The target is a bacterial type II toxin-antitoxin system toxin of the RelE/ParE family.

Target sequence: MQIQFITPASQEFLAAIDFYEAQAPGLGEEFIFDVEGSLKLLADFPNLGSRGPAGTRRIHLHRFPYSLVYRFETDLLWIIAVEHQRRRPGFWMDRV

Starting minibinder sequence: MVKKKELAKKLEKAIDALKKVEETSGQPGYPSESLAIELKKIKKAKSPKEVKKALKRILAIVKFNTNMDKKIAERIKRIAEEYLKSN

Folding the sequences together gives this model.
């Protein structure tokens, strides 16, 4: 299973890491671990996420108020968005 | 020794190599694009803190884009870690 973040999703991921590290030392790493854990779960069970539009699925992180919006194709997991739960639903729709 | 300048040169060469591999393989250039954004921040950085922040972002990009060329990904990781260890 290979993983790829599209550019806007990478920017959202990196911004979230920075945000949490600014709240407390080491909290950015905890966010990274939460994302890593979710990606490992999706590598084994790519259909776990709730279905959404345009062949996307969505999984909530364990500890942080974020979701991963993704598509699974053959052996590639595409991360479309790293979505804060308070953002406008579907803000990422023009990426698909 | 000019650490930031040498760091930026090494990263630029590695990112350019990644772009070439992406082009010849027909893969989307998302990893090299994301890394290039962070390299621009390093070039404009006014402090070692800003450089270290961008390098930590680079390490996250490399870790989570497992579709990258493995030799180039390891090269970028080593460049970033070497600077972070030397402060």

All structures and effects below come from computational predictions of the binding interface, not from measurements.

## Variant 1: K63F/N67M

For binding to the target, K63F/N67M is predicted to be harmful. On the binder's third helix, F63 only packs against target E36, where lysine forms a salt bridge. In the following loop, M67 keeps contact with target Q2 and L76 but loses asparagine's hydrogen bonds to I3 and Q4. Either substitution could be responsible.

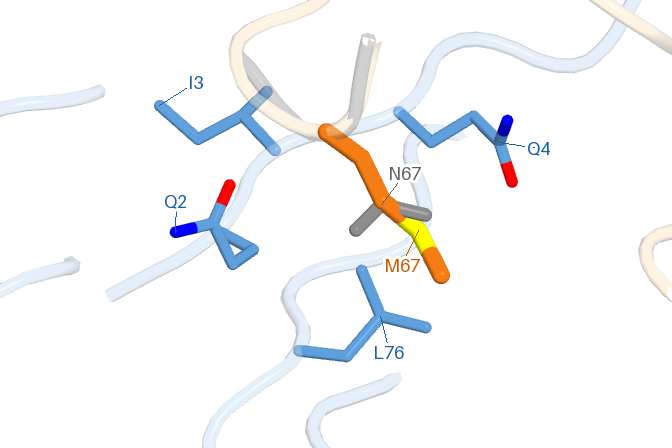
N67M beside target Q2, I3, Q4 and L76, with the old side chain gray, the new one orange and target residues blue. Only one of the repeated predictions is pictured each time, with dashes for its possible hydrogen bonds; the text follows the consensus of the predictions, so the two can differ.

## Variant 2: I37V/K53A

Relative to the parent sequence, I37V/K53A is expected to bind far worse. Binder I37, on helix 2, only grazes target T7 and Q11, and valine loses even that. Alanine at 53, on helix 3, removes a salt bridge to target D18, the more obvious loss.

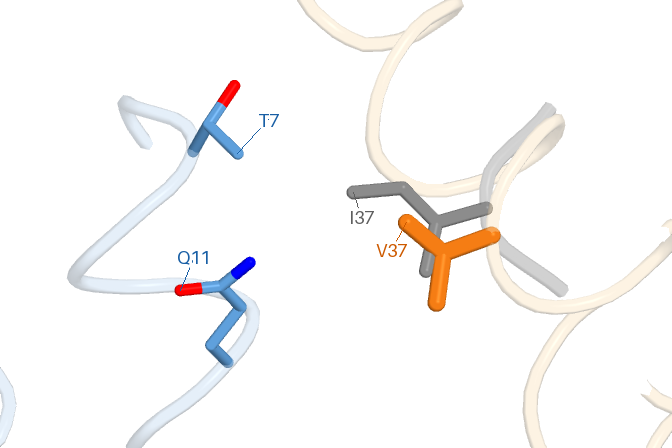
I37V with target T7 and Q11.

## Variant 3: Y30T/N65M

With Y30T/N65M in place, modelled binding is much weaker. In the parent sequence, Y30 lies against target Q4 and I6, while N65 hydrogen-bonds to the backbone of target F5. Threonine is much smaller than tyrosine and methionine lacks asparagine's amide, but the variant cannot be placed reliably, so its contacts are unknown.

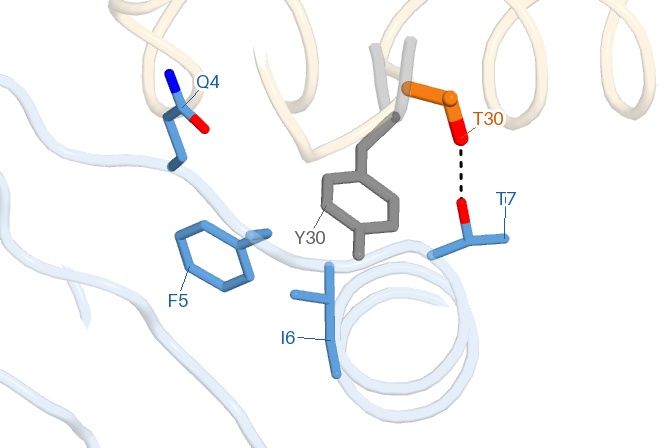
Y30T with target Q4, F5, I6 and T7.

## Variant 4: P28V/E33K

The computed verdict on P28V/E33K is that binding worsens. Binder loop residue P28 rests on target W78 and makes a backbone hydrogen bond to Q4, and valine holds neither contact. On helix 2, K33 still touches target T7 but loses glutamate's hydrogen bond.

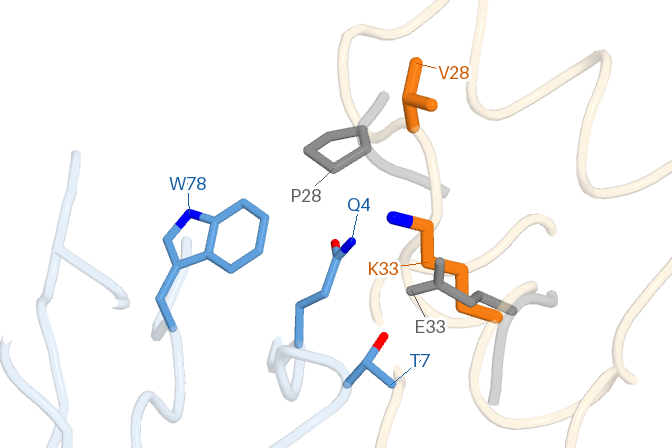
P28V and E33K with target Q4, T7 and W78.

## Variant 5: R57T/I61K

R57T/I61K is predicted to be very harmful, and the binder docks differently. Originally, both helix 3 residues pack on target L14, and R57 pairs with D18. Now T57 touches target I32, while K61 contacts L14 and I17 and takes over the D18 salt bridge. Relocating the charge apparently cannot stand in for the original arrangement.

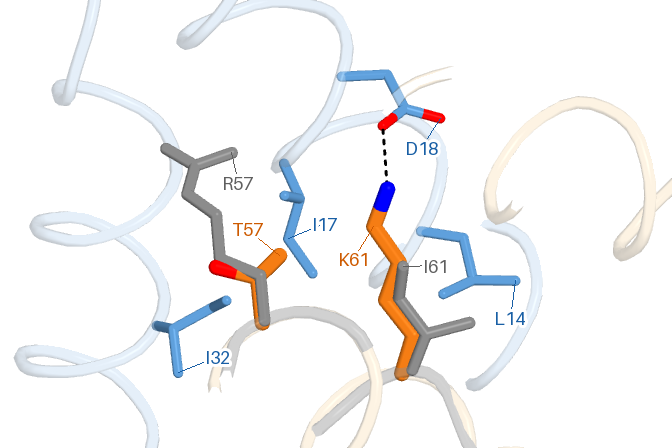
R57T and I61K with target L14, I17, D18 and I32, the old binder laid onto the new pose.

## Variant 6: P31T/T66Y

Compared with the parent sequence, P31T/T66Y should bind far worse, according to the model. Binder T31 barely reaches target Q4, which proline packs against. Y66 leans on target I3 but loses both of threonine's hydrogen bonds to its backbone, and neighboring N67 loses its bonds to I3 and Q4. The bulky ring may pull the loop off this target strand.

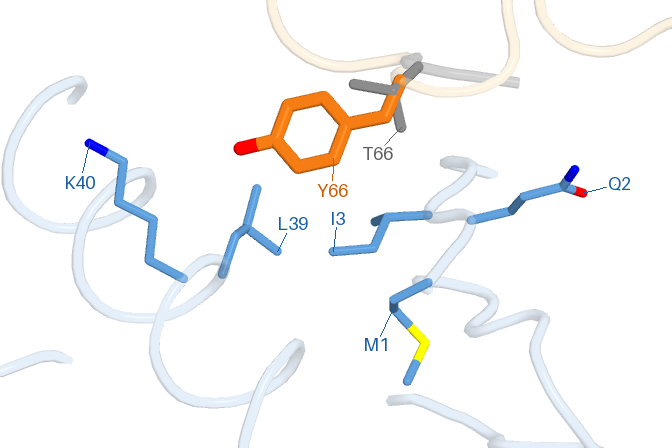
T66Y with target M1, Q2, I3, L39 and K40.

## Variant 7: Y30H/I61M

Carrying Y30H/I61M, the binder is expected to hold the target far less well. H30 only brushes target Q4 and T7, giving up tyrosine's packing on Q4 and I6. M61 still meets target L14, though a flexible chain may fit there less snugly than branched isoleucine.

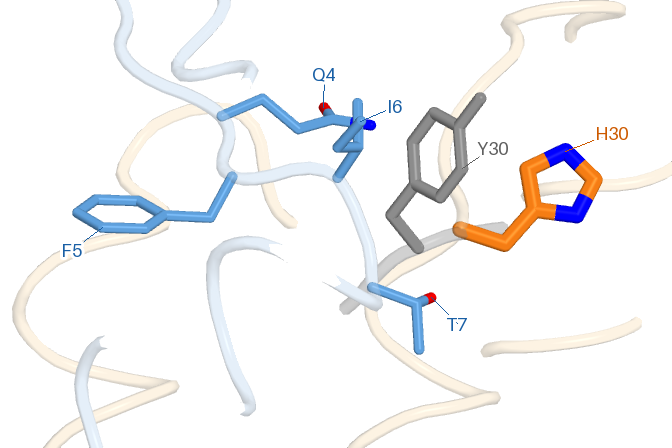
Y30H with target Q4, F5, I6 and T7.

## Variant 8: S34T/R57Y

Predicted binding worsens with S34T/R57Y. Binder T34 packs on target S10, which serine hardly touches. Y57 covers target L14, I17 and D18, but its neutral hydroxyl trades the D18 salt bridge for a hydrogen bond. Binder P28 and P31 also lose their packing. The broader contact at 57 seems not to repay these losses.

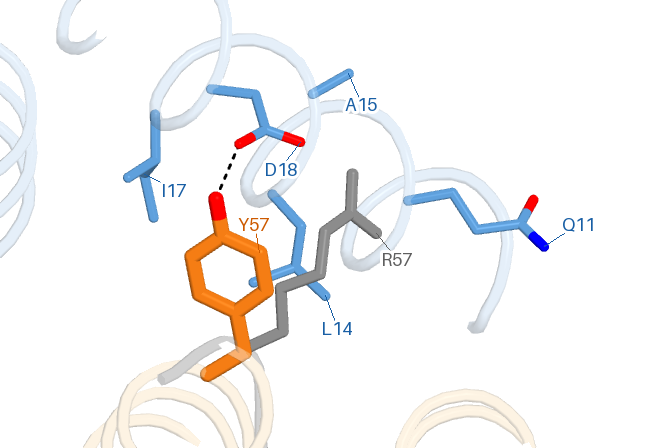
R57Y with target Q11, L14, A15, I17 and D18.

## Variant 9: E33D/E38D

For target binding, E33D/E38D is computed to be strongly detrimental. Both helix 2 side chains keep their charge but shorten by one carbon. D33 loses the hydrogen bond and most packing with target T7, while position 38 is marginal before and after. Aspartate's poorer helix propensity may add to the cost.

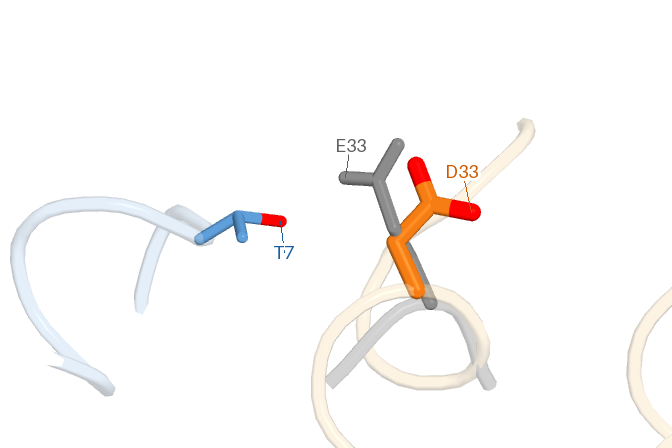
E33D with target T7.

## Variant 10: S34Q/T66M

Against the parent sequence, S34Q/T66M is a much weaker binder in the prediction. Glutamine adds bulk near target T7 and S10, and methionine replaces the threonine that hydrogen-bonds to the target I3 backbone. No dependable docking emerges, so neither explanation can be checked.

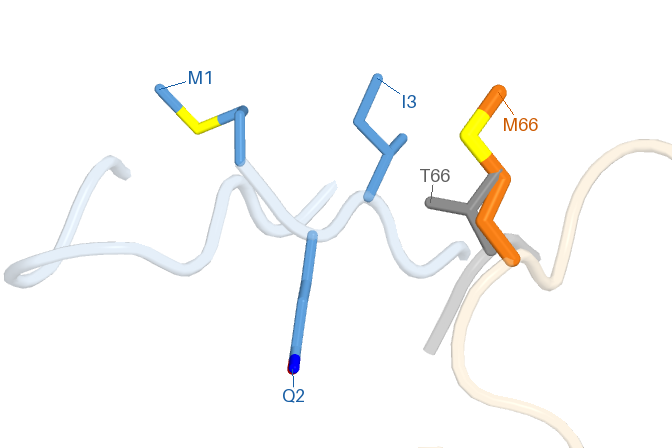
T66M with target M1, Q2 and I3.

## Variant 11: P31V/K41V

With P31V/K41V, the binder is predicted to bind better. V31 packs on target Q4 as proline does, and V41 drops lysine's faint contact with Q11. The gains appear elsewhere: binder Y30 makes a backbone hydrogen bond to target T7, and N65 packs on F5. Removing proline may let helix 2 settle differently, though neither substitution is tested alone. This becomes the parent sequence.

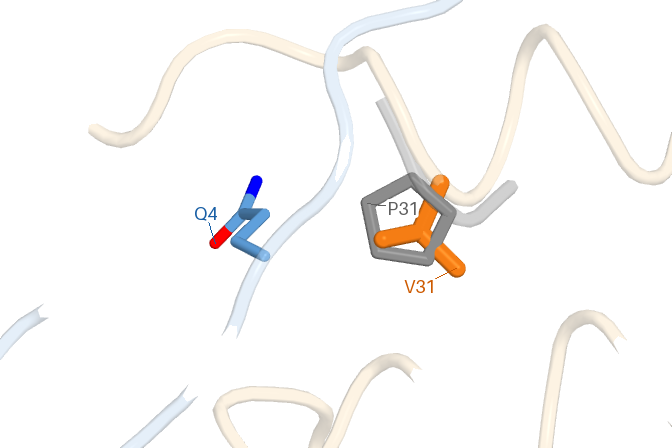
P31V with target Q4.

## Variant 12: Y30H/A60V

The modelled verdict on Y30H/A60V is improved binding. Binder H30 keeps the packing on target I6 and W78 and the backbone bond to T7 that tyrosine now has, and its polar ring adds two hydrogen bonds to T7. Where A60 scarcely touches target L14, valine reaches the hydrophobic patch of F13, L14 and I17. Binder K53 also regains its salt bridge to target D18.

Y30H is part of the much weaker variant 7 too, so its value may depend on the surrounding sequence, or V60 may supply the gain. Both substitutions join the parent sequence.

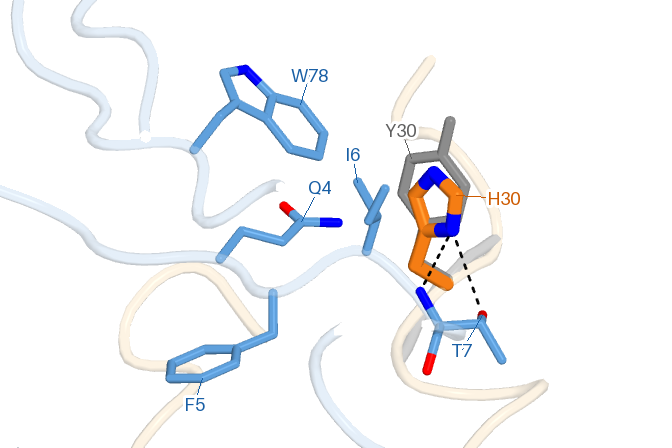
Y30H with target Q4, F5, I6, T7 and W78.

## Variant 13: P28V/N65K

P28V/N65K is expected to do serious harm to binding. Binder V28 again loses target W78. K65 preserves both contacts with target F5 and adds a hydrogen bond to S10, but binder T66 and N67 lose their bonds to Q2, and V31 leaves Q4. The extra bond may come at the expense of the loop's fit.

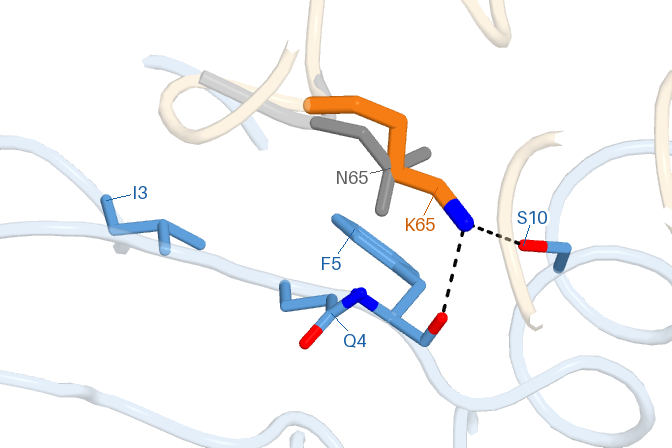
N65K with target I3, Q4, F5 and S10.

## Variant 14: E33T/K63S

Relative to the parent sequence, E33T/K63S is predicted to bind about the same. Binder T33 packs on target T7 without the hydrogen bond, and S63 gives up the salt bridge to E36. Both polar interactions therefore look dispensable in this background. The parent sequence is retained.

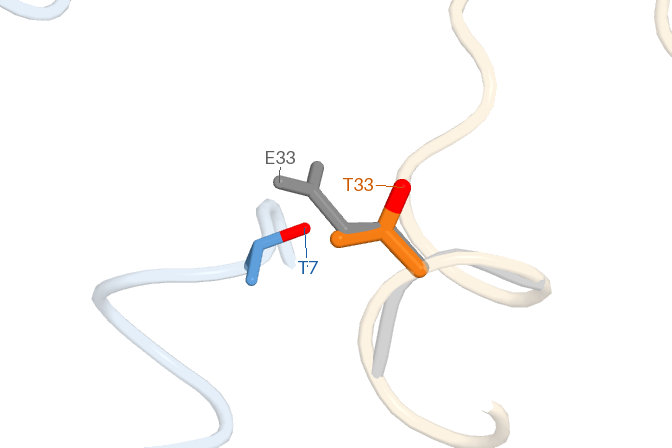
E33T with target T7.

## Variant 15: V31T/K63H

With V31T/K63H in place, computed binding is essentially unchanged. T31, similar in shape to valine, hydrogen-bonds to target Q4 instead of packing on it, and H63 swaps the E36 salt bridge for a hydrogen bond. Binder N65 also takes over a Q4 bond from N67. These look like even exchanges, and neither substitution is kept.

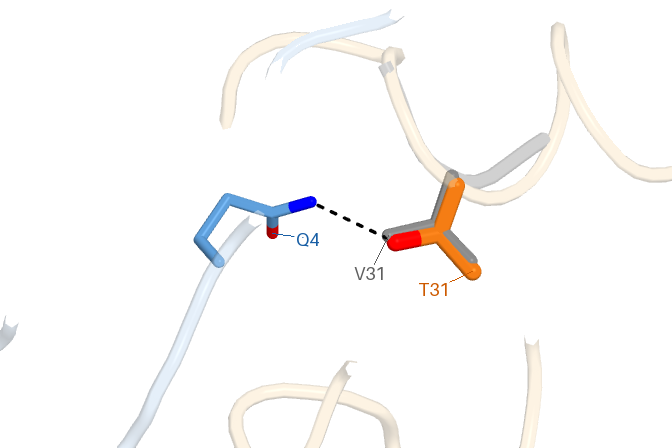
V31T with target Q4.

## Variant 16: E33L/E38Y

The prediction for E33L/E38Y is sharply worsened binding. Leucine removes the polar group facing target T7, and tyrosine puts a large ring where glutamate only skims Q11 and L14. The resulting complex is too uncertain to read. Since variant 14 tolerates losing the T7 bond, that loss alone is an unlikely cause.

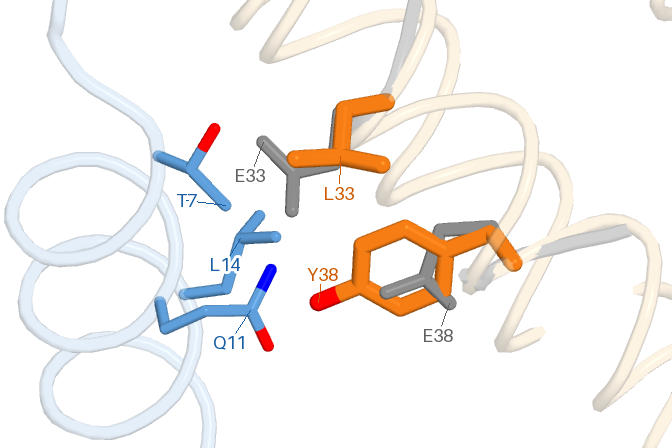
E33L and E38Y with target T7, Q11 and L14, the variant laid onto the earlier design's pose.

## Variant 17: N65L/N67W

For binding, N65L/N67W is modelled as highly damaging. Binder L65 loses target F5, and W67 barely meets Q2 and I3, replacing an asparagine that hydrogen-bonds to Q2, I3 and Q4. Hydrophobic bulk seems a poor substitute for small amides along this strand.

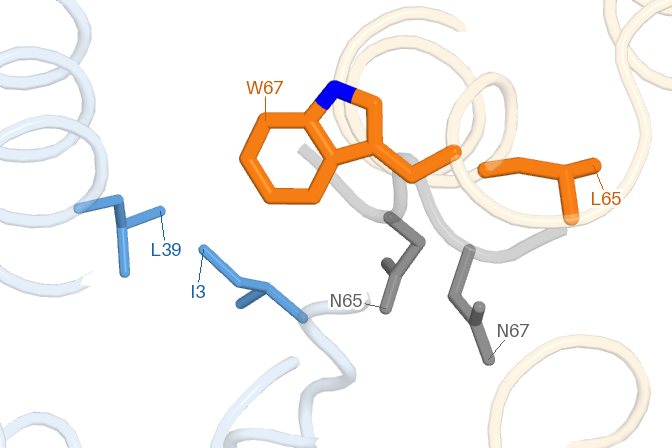
N65L and N67W with target I3 and L39, the old binder laid onto the new pose.

## Variant 18: T66Q/N67F

Next to the parent sequence, T66Q/N67F is expected to bind worse. Binder Q66 keeps the backbone-to-backbone bond with target I3 but loses threonine's other bonds to Q2 and I3. F67 makes no lasting contact, again suggesting that the loop needs short polar side chains.

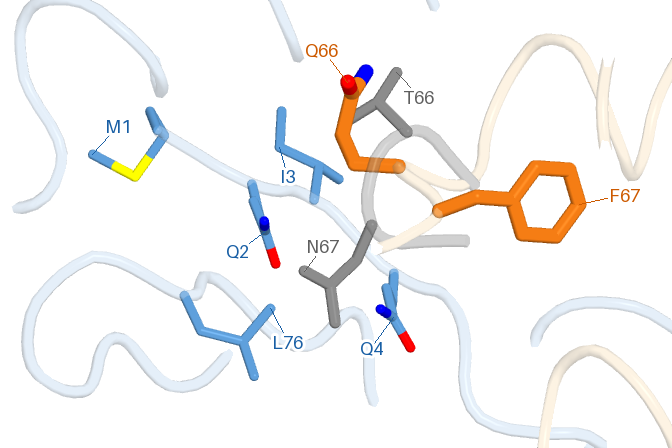
T66Q and N67F with target M1, Q2, I3, Q4 and L76.

## What the predictions favor

The best design is variant 12, carrying Y30H/P31V/K41V/A60V. It is predicted to bind far better than the starting design, with a confidently modelled interface.

Final sequence: MVKKKELAKKLEKAIDALKKVEETSGQPGHVSESLAIELKVIKKAKSPKEVKKALKRILVIVKFNTNMDKKIAERIKRIAEEYLKSN

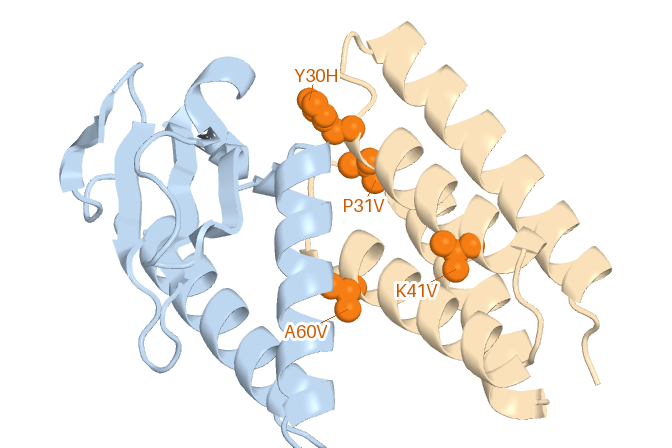
The final complex, with the target pale blue, the binder pale orange and side chains that differ from the start as orange spheres.

Along the target's Q2 to F5 strand, the predictions favor short, hydrogen-bonding binder residues: N65, T66 and N67. Nearby, they favor P28 against target W78, a ring at binder 30 over I6 and W78, and valine or threonine at 31 beside Q4.

On the target's helices, they favor hydrophobic packing from binder V60 and I61 around L14, with positive K53 and R57 pairing with D18. Binder F64, never substituted, sits among target F5, F13, I32, E36 and L39. Binder 63 appears flexible, and 33 accepts glutamate or threonine.

Because substitutions come in pairs, individual blame is tentative. The changes to avoid are larger side chains at binder 65 to 67, valine at 28, loss of positive charge at 53 or 57, and paired changes to the glutamates at 33 and 38.